The starting design is a 125-residue nanobody set against Immunity protein 35 from Kordia.

Target sequence: MLTDKEMLEIAKKYLKKMEEEKAQELGQETFNELMIHKTVEKPLGNVYYFCIKLFYETLDHKYRINATPFLVEKERRRVLHFGTHYDSDQQYEDYKNGDYVTSLHSFWYLDEDRYSHK

Starting nanobody: EVQLVESGGGLVQPGGSLRLSCAASGVTSSINGMGWFRQAPGKGREFVATHTRSEYEERTNYADSVKGRFTISRDNAGNSVYLQMNSLRAEDTAVYYCLFVDLSGPRGGRFRDYWGQGTQVTVSS

Predicted complex (target, then binder):
């Protein structure tokens, strides 16, 4: 099982992955730095909430993004990034109960740097 | 639900001082941000100063135009925020809005934010 430190390290790498992808999408060298501002411990792993660091520092709406939380599982080196369609706590419970509907980008596997639906 | 009550605006001469207050009620999370934004006639709303609080740290931040003249503070409970405005200038004339942002977790991918009604600050000789 992964420790809290190990899960946090995966979470930080996922933040960097998202920064890189957003920069590429926008045709820029870099995107705004992301940061984790809240961690919630759950039976399956830790759920991380994040935002743009400058939004956290200034609360200026120009730095606001649509940032849903993500789960790093204790038993797997992967991220499940929750969607925007309904409450993230309910999405976690649906996932835990085997009822969660995933997309092609729901999971990110750290070691392969690969997105997957399963 | 969070509700905000602002006070302390008014008319002051250049070089004078004002202290704005904003009291929040209905706060349910200690992970939040409060701050001040302002809107001058014919302009967009702009950042002035913020104080954010998380389980890990507290931060303050200021717009360059007000650094050294304005000071943001919060009371010990964190439900009120204050803006001490010194060395006021004509360009500080605006409606000042208090902002509260619940940083404890977004619903549907959005943080919940709450705005006050605004308080007029007029700097005029």
């Amino acid at each position: 099982m992964l420790t809290d430190k190990e899960m946090l390290e995966i979470a930080k790498k996922y933040l960097k992955k998202m920064e890189e992808e957003k920069a590429q999408e926008l045709g820029q060298e870099t995107f705004n730095e992301l940061m984790i501002h809240k961690t919630v411990e759950k039976p399956l792993g830790n759920v991380y909430y994040f935002c743009i660091k400058l939004f956290y520092e200034t609360l200026d709406h120009k730095y606001r993004i649509n940032a849903t939380p993500f789960l790093v599982e204790k038993e797997r080196r992967r991220v499940l990034h929750f969607g925007t369609h309904y409450d993230s706590d309910q999405q976690y419970e649906d996932y835990k109960n085997g009822d969660y509907v995933t997309s092609l980008h729901s999971f990110w596997y750290l070691d392969e740097d690969r997105y997957s639906h399963k | 639900e969070v509700q905000l009550v602002e006070s302390g605006g008014g008319l002051v001469q250049p070089g004078g001082s004002l202290r704005l207050s904003c009291a929040a009620s209905g706060v349910t999370s200690s992970i939040n941000g409060m701050g001040w934004f302002r809107q001058a006639p014919g302009k967009g709303r702009e950042f002035v100063a913020t104080h954010t609080r998380s389980e890990y740290e507290e931060r303050t931040n200021y717009a360059d135009s007000v650094k050294g003249r304005f000071t943001i503070s919060r009371d010990n409970a964190g439900n009120s925020v204050y803006l001490q405005m010194n060395s006021l200038r004509a360009e500080d004339t605006a409606v000042y809005y208090c902002l509260f942002v619940d940083l404890s977790g977004p619903r549907g991918g959005r943080f919940r934010d709450y705005w006050g009604q605004g308080t007029q600050v007029t700097v005029s000789s």

Residues are numbered sequentially along each chain, not by an antibody scheme. All structures and outcomes here are computed predictions, and no affinity has been measured.

The nanobody gathers around a short target helix and the loop after it, from Phe55 to Leu59. Binder Phe37, Thr50, Thr52, Leu99 and Val101 surround target Leu59, while CDR3 runs past target His37 and Lys38 toward Arg64 and Ala67. Every replacement below is in the binder and is judged against the reference, the best design so far.

Problem: CDR3 Leu103 lies against target Tyr56 and makes a backbone hydrogen bond to target His37, while Gly105 grazes target Lys38 and Tyr49. Are L103I and G105L together predicted to be deleterious to binding?

Solution: Yes, deleterious. The design cannot be placed reliably on the target. Branching near the backbone at 103 or lost flexibility at 105 could disturb the loop.

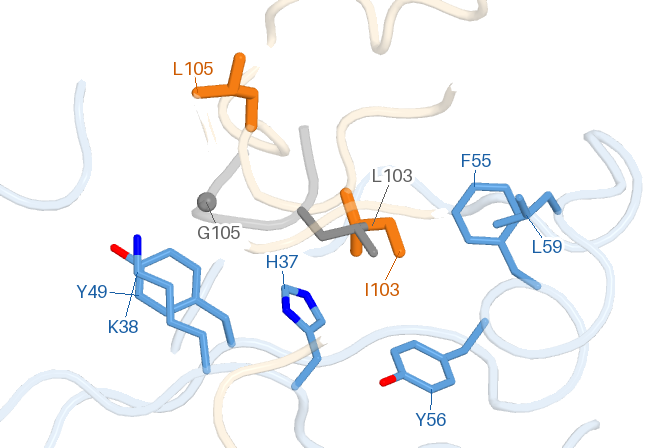
L103I and G105L near target His37, Lys38 and Tyr56, with old side chains gray, new ones orange and target residues blue. Each close-up shows one of several predicted models, with close polar atoms joined by dashes; some don't hold up in repeat predictions, and the text doesn't count them.

Problem: CDR3 Gly109 shares a backbone hydrogen bond with target Ala67. Would G109N be a predicted gain or loss?

Solution: Neither one, and the reference stays. Asn109 gives up that bond but touches target Tyr49, Thr68 and Pro69 and hydrogen-bonds to target Ser88, apparently an even trade.

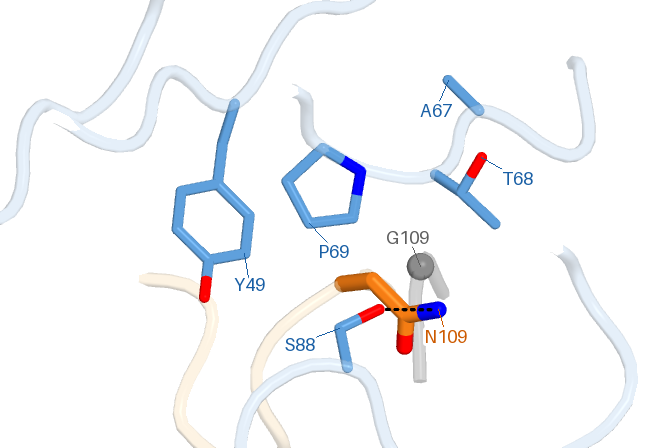
G109N with target Tyr49, Ala67, Thr68, Pro69 and Ser88.

Problem: If we make L103N alone, at the leucine touching target Tyr56 and His37, do we lose predicted affinity?

Solution: Yes, it falls, and no dependable binding mode emerges. Asparagine is near leucine in size but polar, which suggests that the aromatic ring of target Tyr56 favors a nonpolar partner here.

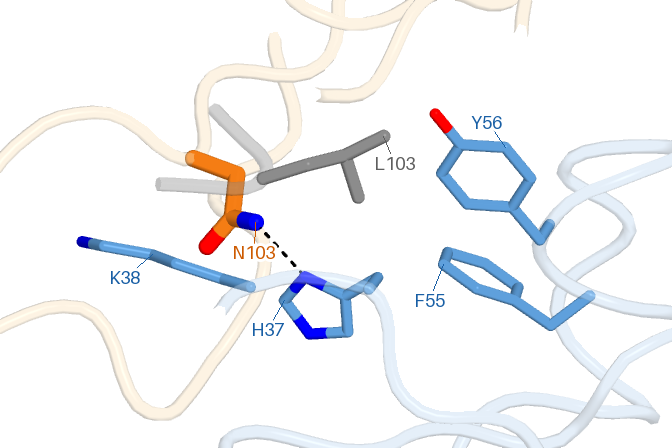
L103N with target His37, Phe55 and Tyr56.

Problem: In CDR3, Leu103 meets target Tyr56, Pro106 rests on target Tyr49, and Gly108 brushes target Asn66, Thr68 and Thr84. Were the binder to carry L103F, P106I and G108I, how would it be expected to fare?

Solution: Likely worse than the reference, with its placement uncertain. All three new residues are hydrophobic, so greasiness alone seems insufficient. Their added bulk may crowd the loop.

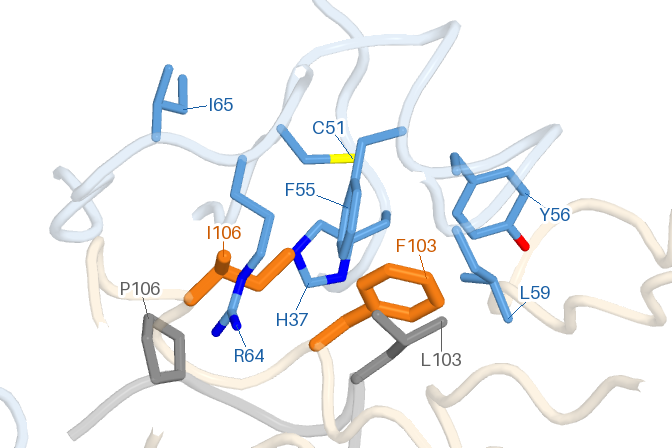
L103F and P106I with target His37, Phe55 and Tyr56.

Problem: CDR2 Thr52 hydrogen-bonds to the backbone of target Tyr56 and, like CDR3 Leu99 and Val101, touches target Leu59. Is predicted binding better after T52Q, L99I and V101I, or not?

Solution: Not better; it is worse, and no trustworthy complex forms. Three walls of the pocket around target Leu59 change together, plausibly spoiling its fit.

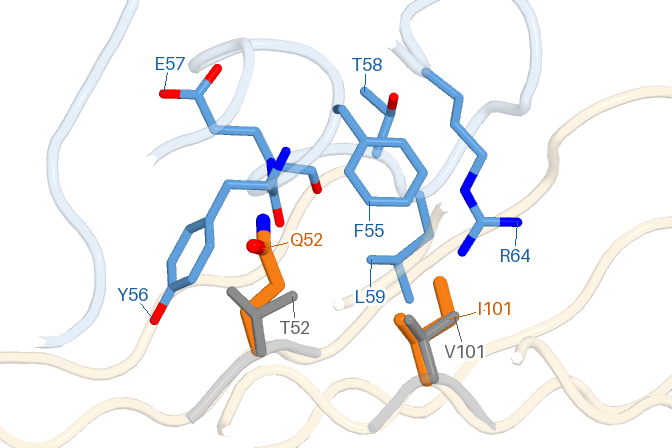
T52Q and V101I with target Phe55, Tyr56 and Leu59.

Problem: Thr52 contacts target Tyr56 and Leu59, CDR2 Glu55 skims target Thr39, and Gly108 lightly meets target Asn66, Thr68 and Thr84. After T52F, E55L and G108Q, how well is this binder predicted to bind?

Solution: Probably less well than before, with no clear position on the target. Phe52 is a reasonable suspect, since a large ring replaces a small hydrogen-bonding group, but its effect is not isolated.

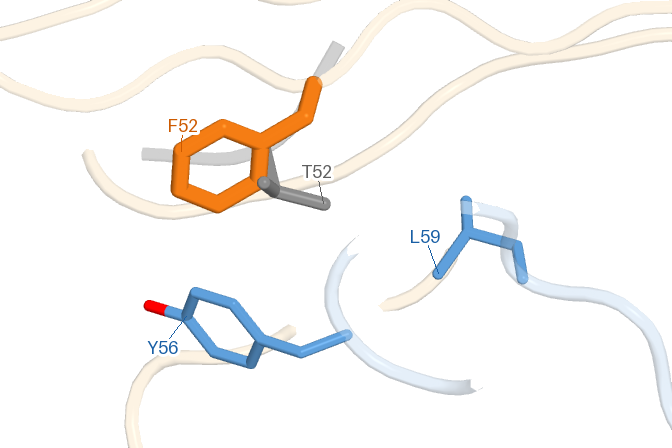
T52F with target Tyr56 and Leu59.

Problem: CDR1 Gly33 just reaches target Leu59, Leu99 presses against it, and Leu103 lies on target Tyr56. Is the combination G33L, L99T and L103H deleterious to modelled binding?

Solution: Yes, and the modelled complex is unreliable. Two nonpolar contacts become more polar, while Leu33 adds bulk where there may be little room.

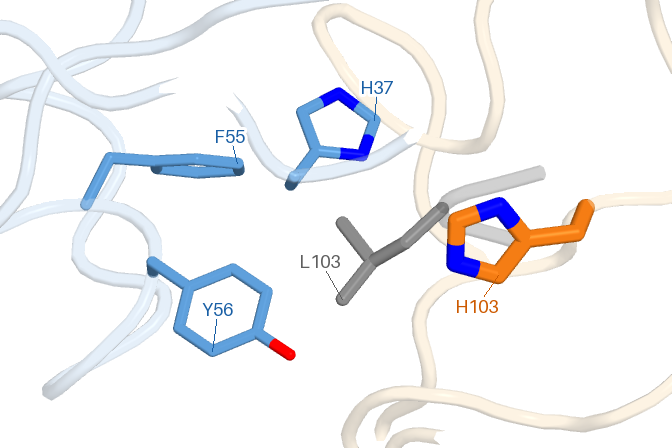
L103H with target His37, Phe55 and Tyr56.

Problem: Thr52 and Leu103 both touch target Tyr56, and Gly105 sits lightly against target Lys38 and Tyr49. Would T52H, L103H and G105D be an expected gain or loss?

Solution: A loss, without a credible binding mode. Aspartate might seem to suit the nearby lysine, but any benefit could be outweighed by two polar rings crowding target Tyr56.

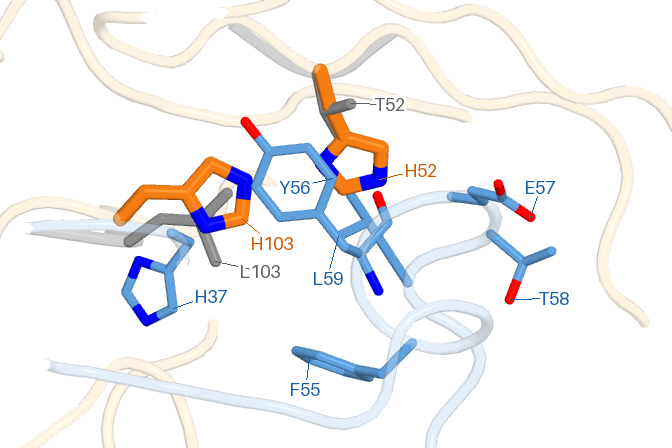
T52H and L103H with target His37, Tyr56 and Leu59.

Problem: In CDR2, binder Tyr56 grazes target Thr39, and Arg59 forms a salt bridge with target Glu57 while lying near the like-charged target Lys53. CDR3 Phe111 nestles against target His37, Cys51 and Phe55, with a backbone bond to target Arg64. If we make Y56H, R59Y and F111Q, do we lose predicted affinity?

Solution: Yes, it falls, and the nanobody's position becomes doubtful. Removing both a salt bridge and a well-surrounded aromatic ring probably costs more than relieving the charge repulsion returns.

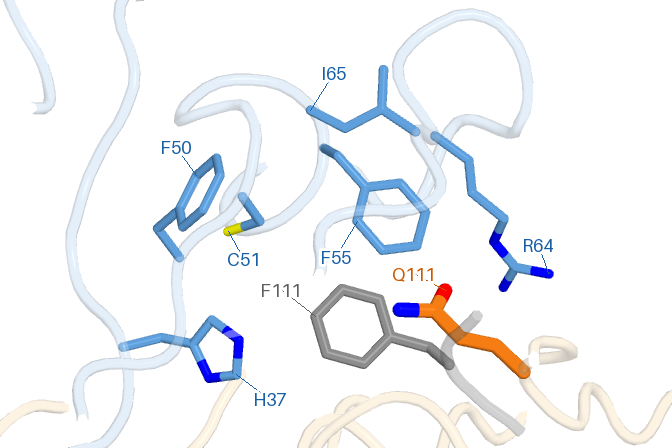
F111Q with target His37, Cys51, Phe55 and Arg64.

Problem: Gly108 has only glancing contact with target Asn66, Thr68 and Thr84. Were the binder to carry G108D alone, how would it be expected to fare?

Solution: Likely better than the reference, and this design takes its place. Asp108 merely brushes target Asp87, another acid, so the contacts do not explain the gain. An effect on loop shape is possible.

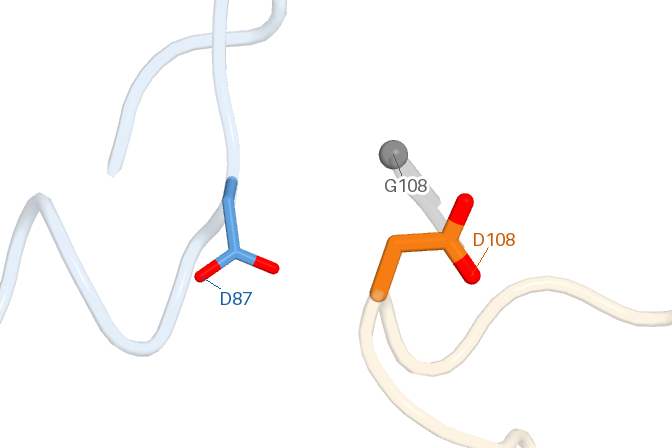
G108D with target Asp87.

Problem: In the new reference, CDR2 Thr50 hydrogen-bonds to the backbone of target Thr58, and both it and Thr52 touch target Leu59. Is predicted binding better after T50R and T52D, or not?

Solution: Not better; it is far worse, and no convincing complex remains. Charged groups are costly to strip of water, and these two would probably be buried beside a leucine.

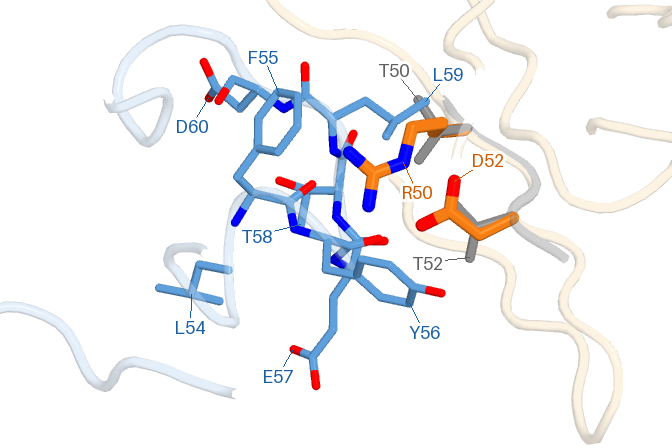
T50R and T52D with target Tyr56, Thr58 and Leu59.

Problem: Glu55 now grazes target Tyr56, Pro106 has no lasting target contact, and CDR3 Asp113 makes a hydrogen bond to target His61 and a salt bridge with target Arg64. After E55S, P106S and D113E, how well is this binder predicted to bind?

Solution: Probably better than before, so all three enter the reference. Ser55 touches target Lys38 and hydrogen-bonds to the backbone at target His37 and Thr39. Glu113 keeps both partners, and Ser106 still has none. A small residue at 55 may let CDR2 approach the target strand, though no design tests it alone.

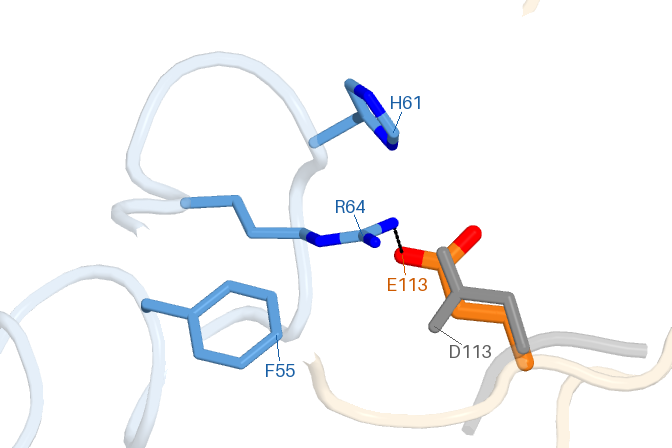
D113E with target His61 and Arg64.

Problem: Phe111 sits against target His37, Cys51 and Phe55, and Glu113 engages target His61 and Arg64. Are F111E and E113D together predicted to be deleterious?

Solution: Yes, deleterious. Glu111 finds no stable partner, whereas Asp113 keeps both interactions. Elsewhere, binder Tyr56 gains contact with target Thr39 and binder Phe37 loses target Asp60. The missing ring is the likelier cause, since a carboxylate is poorly suited to that largely nonpolar patch.

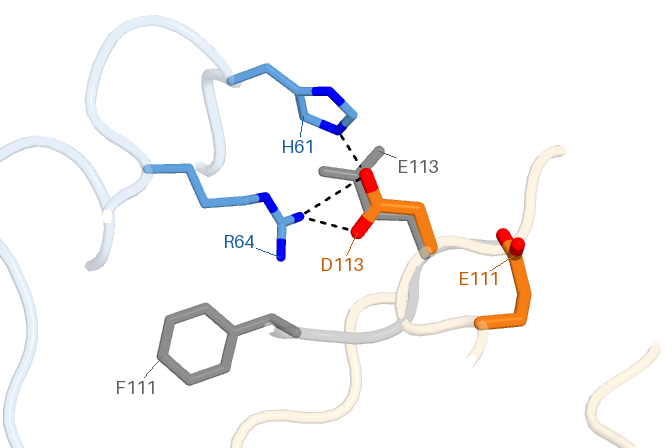
F111E and E113D with target His61 and Arg64.

Problem: CDR3 Ser104 and Gly109 use their backbones to hydrogen-bond with target Lys38 and Ala67, respectively. Would S104I and G109I be a predicted gain or loss?

Solution: A large loss, and the design cannot be positioned with confidence. Position 109 tolerated asparagine earlier, so glycine is not essential there. Two branched, nonpolar side chains may force the loop out of shape.

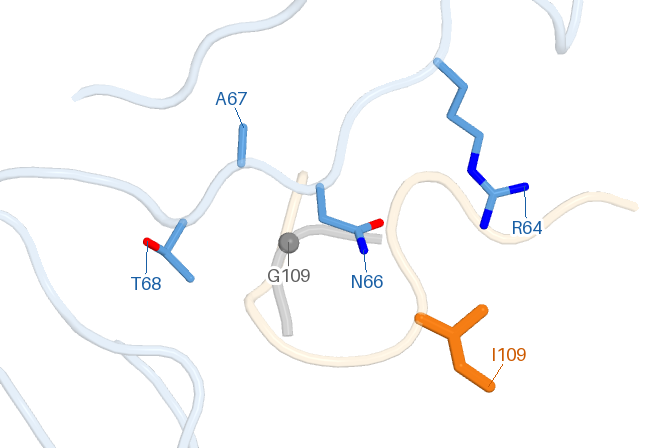
G109I with target Asn66, Ala67 and Thr68.

Problem: In CDR2, Ser54 touches target His37 and Tyr56, and both it and binder Glu57 make backbone hydrogen bonds to that tyrosine. If we make S54G and E57D, do we lose predicted affinity?

Solution: No, we gain it, and this becomes the reference. Both backbone bonds survive, and Asp57 adds a side-chain hydrogen bond to target Tyr56. Binder Tyr56 also settles against target Thr39, and binder Arg59 against target Met35. The two smaller residues may let the loop fit more closely.

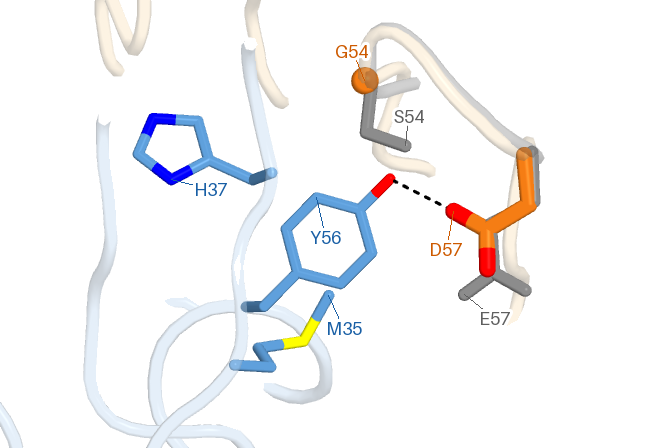
S54G and E57D with target Met35, His37 and Tyr56.

Problem: Thr52 bonds to the backbone of target Tyr56 and touches both it and target Leu59, while CDR3 Arg112 has no persistent target contact. Were the binder to carry T52S and R112Y, how would it be expected to fare?

Solution: Likely worse than the reference. Ser52 keeps its hold on target Tyr56 but loses Leu59, and Tyr112 finds no regular partner. Binder Leu103 gains target Phe55, while binder Arg59 loses target Met35. These shifts do not reveal which replacement is responsible.

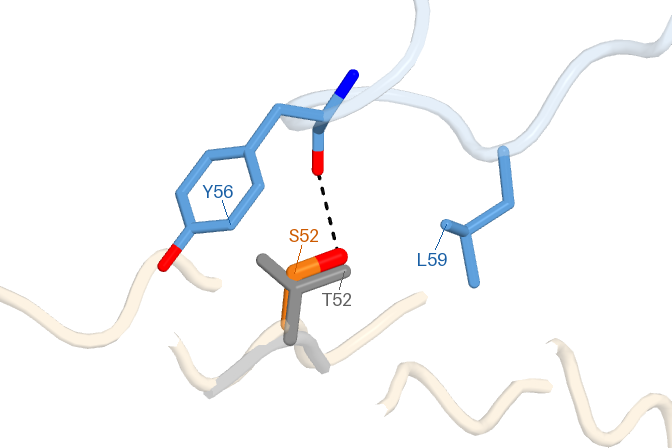
T52S with target Tyr56 and Leu59.

Problem: Is predicted binding better after T52S alone, at that same threonine between target Tyr56 and Leu59, or not?

Solution: Not better; essentially unchanged, so the reference stays. Ser52 again keeps the hydrogen bond and loses target Leu59, suggesting that the methyl group is dispensable. This points to R112Y in the previous loss, perhaps through loop shape or charge.

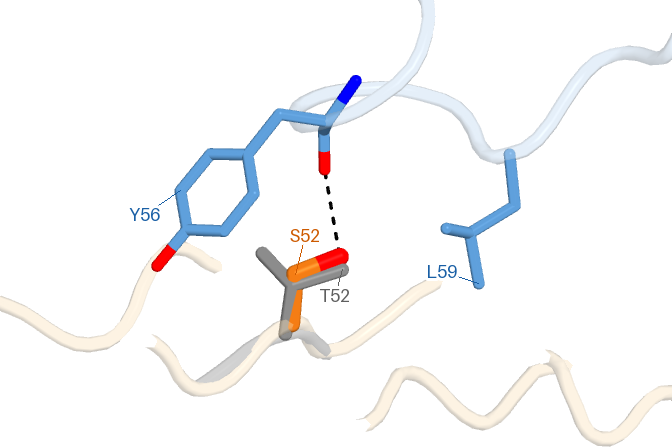
T52S alone with target Tyr56 and Leu59.

Problem: Thr52 meets target Tyr56 and Leu59, and Ser104 makes a backbone bond to target Lys38. After T52S and S104D, how well is this binder predicted to bind?

Solution: Probably about as well as before, and neither is kept. Ser52 behaves as it did alone, and Asp104 trades the backbone bond for a salt bridge with target Lys38. Binder Tyr56 gains target Ile36, and binder Ser106 hydrogen-bonds to target Ser88. The added contacts may only offset the lost bond and the cost of desolvating a charge.

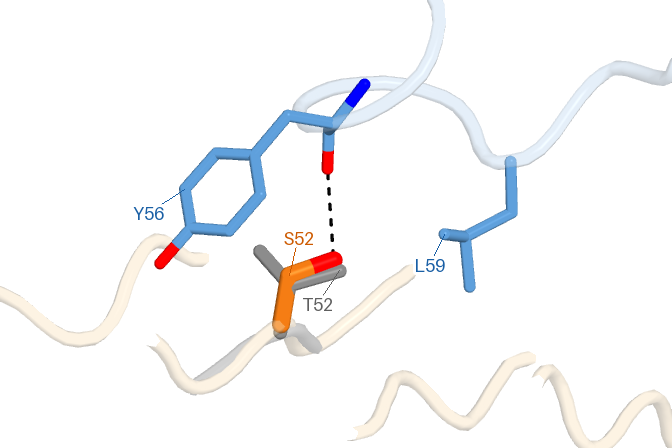
T52S with target Tyr56 and Leu59 nearby.

The best design overall carries S54G, E55S, E57D, P106S, G108D and D113E. It is predicted to bind far better than the starting nanobody, with a confidently modelled interface.

Final sequence: EVQLVESGGGLVQPGGSLRLSCAASGVTSSINGMGWFRQAPGKGREFVATHTRGSYDERTNYADSVKGRFTISRDNAGNSVYLQMNSLRAEDTAVYYCLFVDLSGSRDGRFREYWGQGTQVTVSS

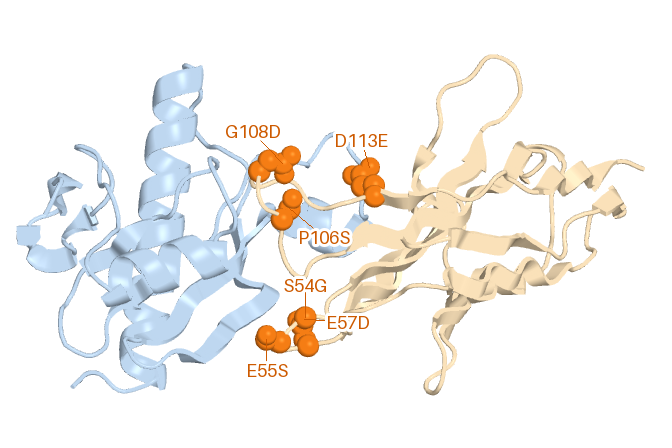
The final complex, with the target pale blue, the binder pale orange and side chains that differ from the start as orange spheres.

The predictions favor a binder that encloses target Leu59 with Phe37, Leu99 and Val101, and offers small, uncharged hydroxyl side chains to the neighboring backbone: threonine at 50, and threonine or serine at 52. They favor leucine at 103 against target Tyr56, since every design replacing it fares worse, and phenylalanine at 111 against target His37, Cys51 and Phe55, although that position is only changed alongside others.

Around this core, the favored binder has compact CDR2 residues (Gly54, Ser55 and Asp57) that hydrogen-bond to target Tyr56 and the His37 to Thr39 strand. It keeps Arg59 opposite target Glu57, an acid at 113 opposite target Arg64, and aspartate at 108, whose benefit remains unexplained. The predictions discourage bulk or charge beside target Leu59, polar side chains at 103 and 111, large hydrophobic additions along the CDR3 tip, and probably tyrosine at 112.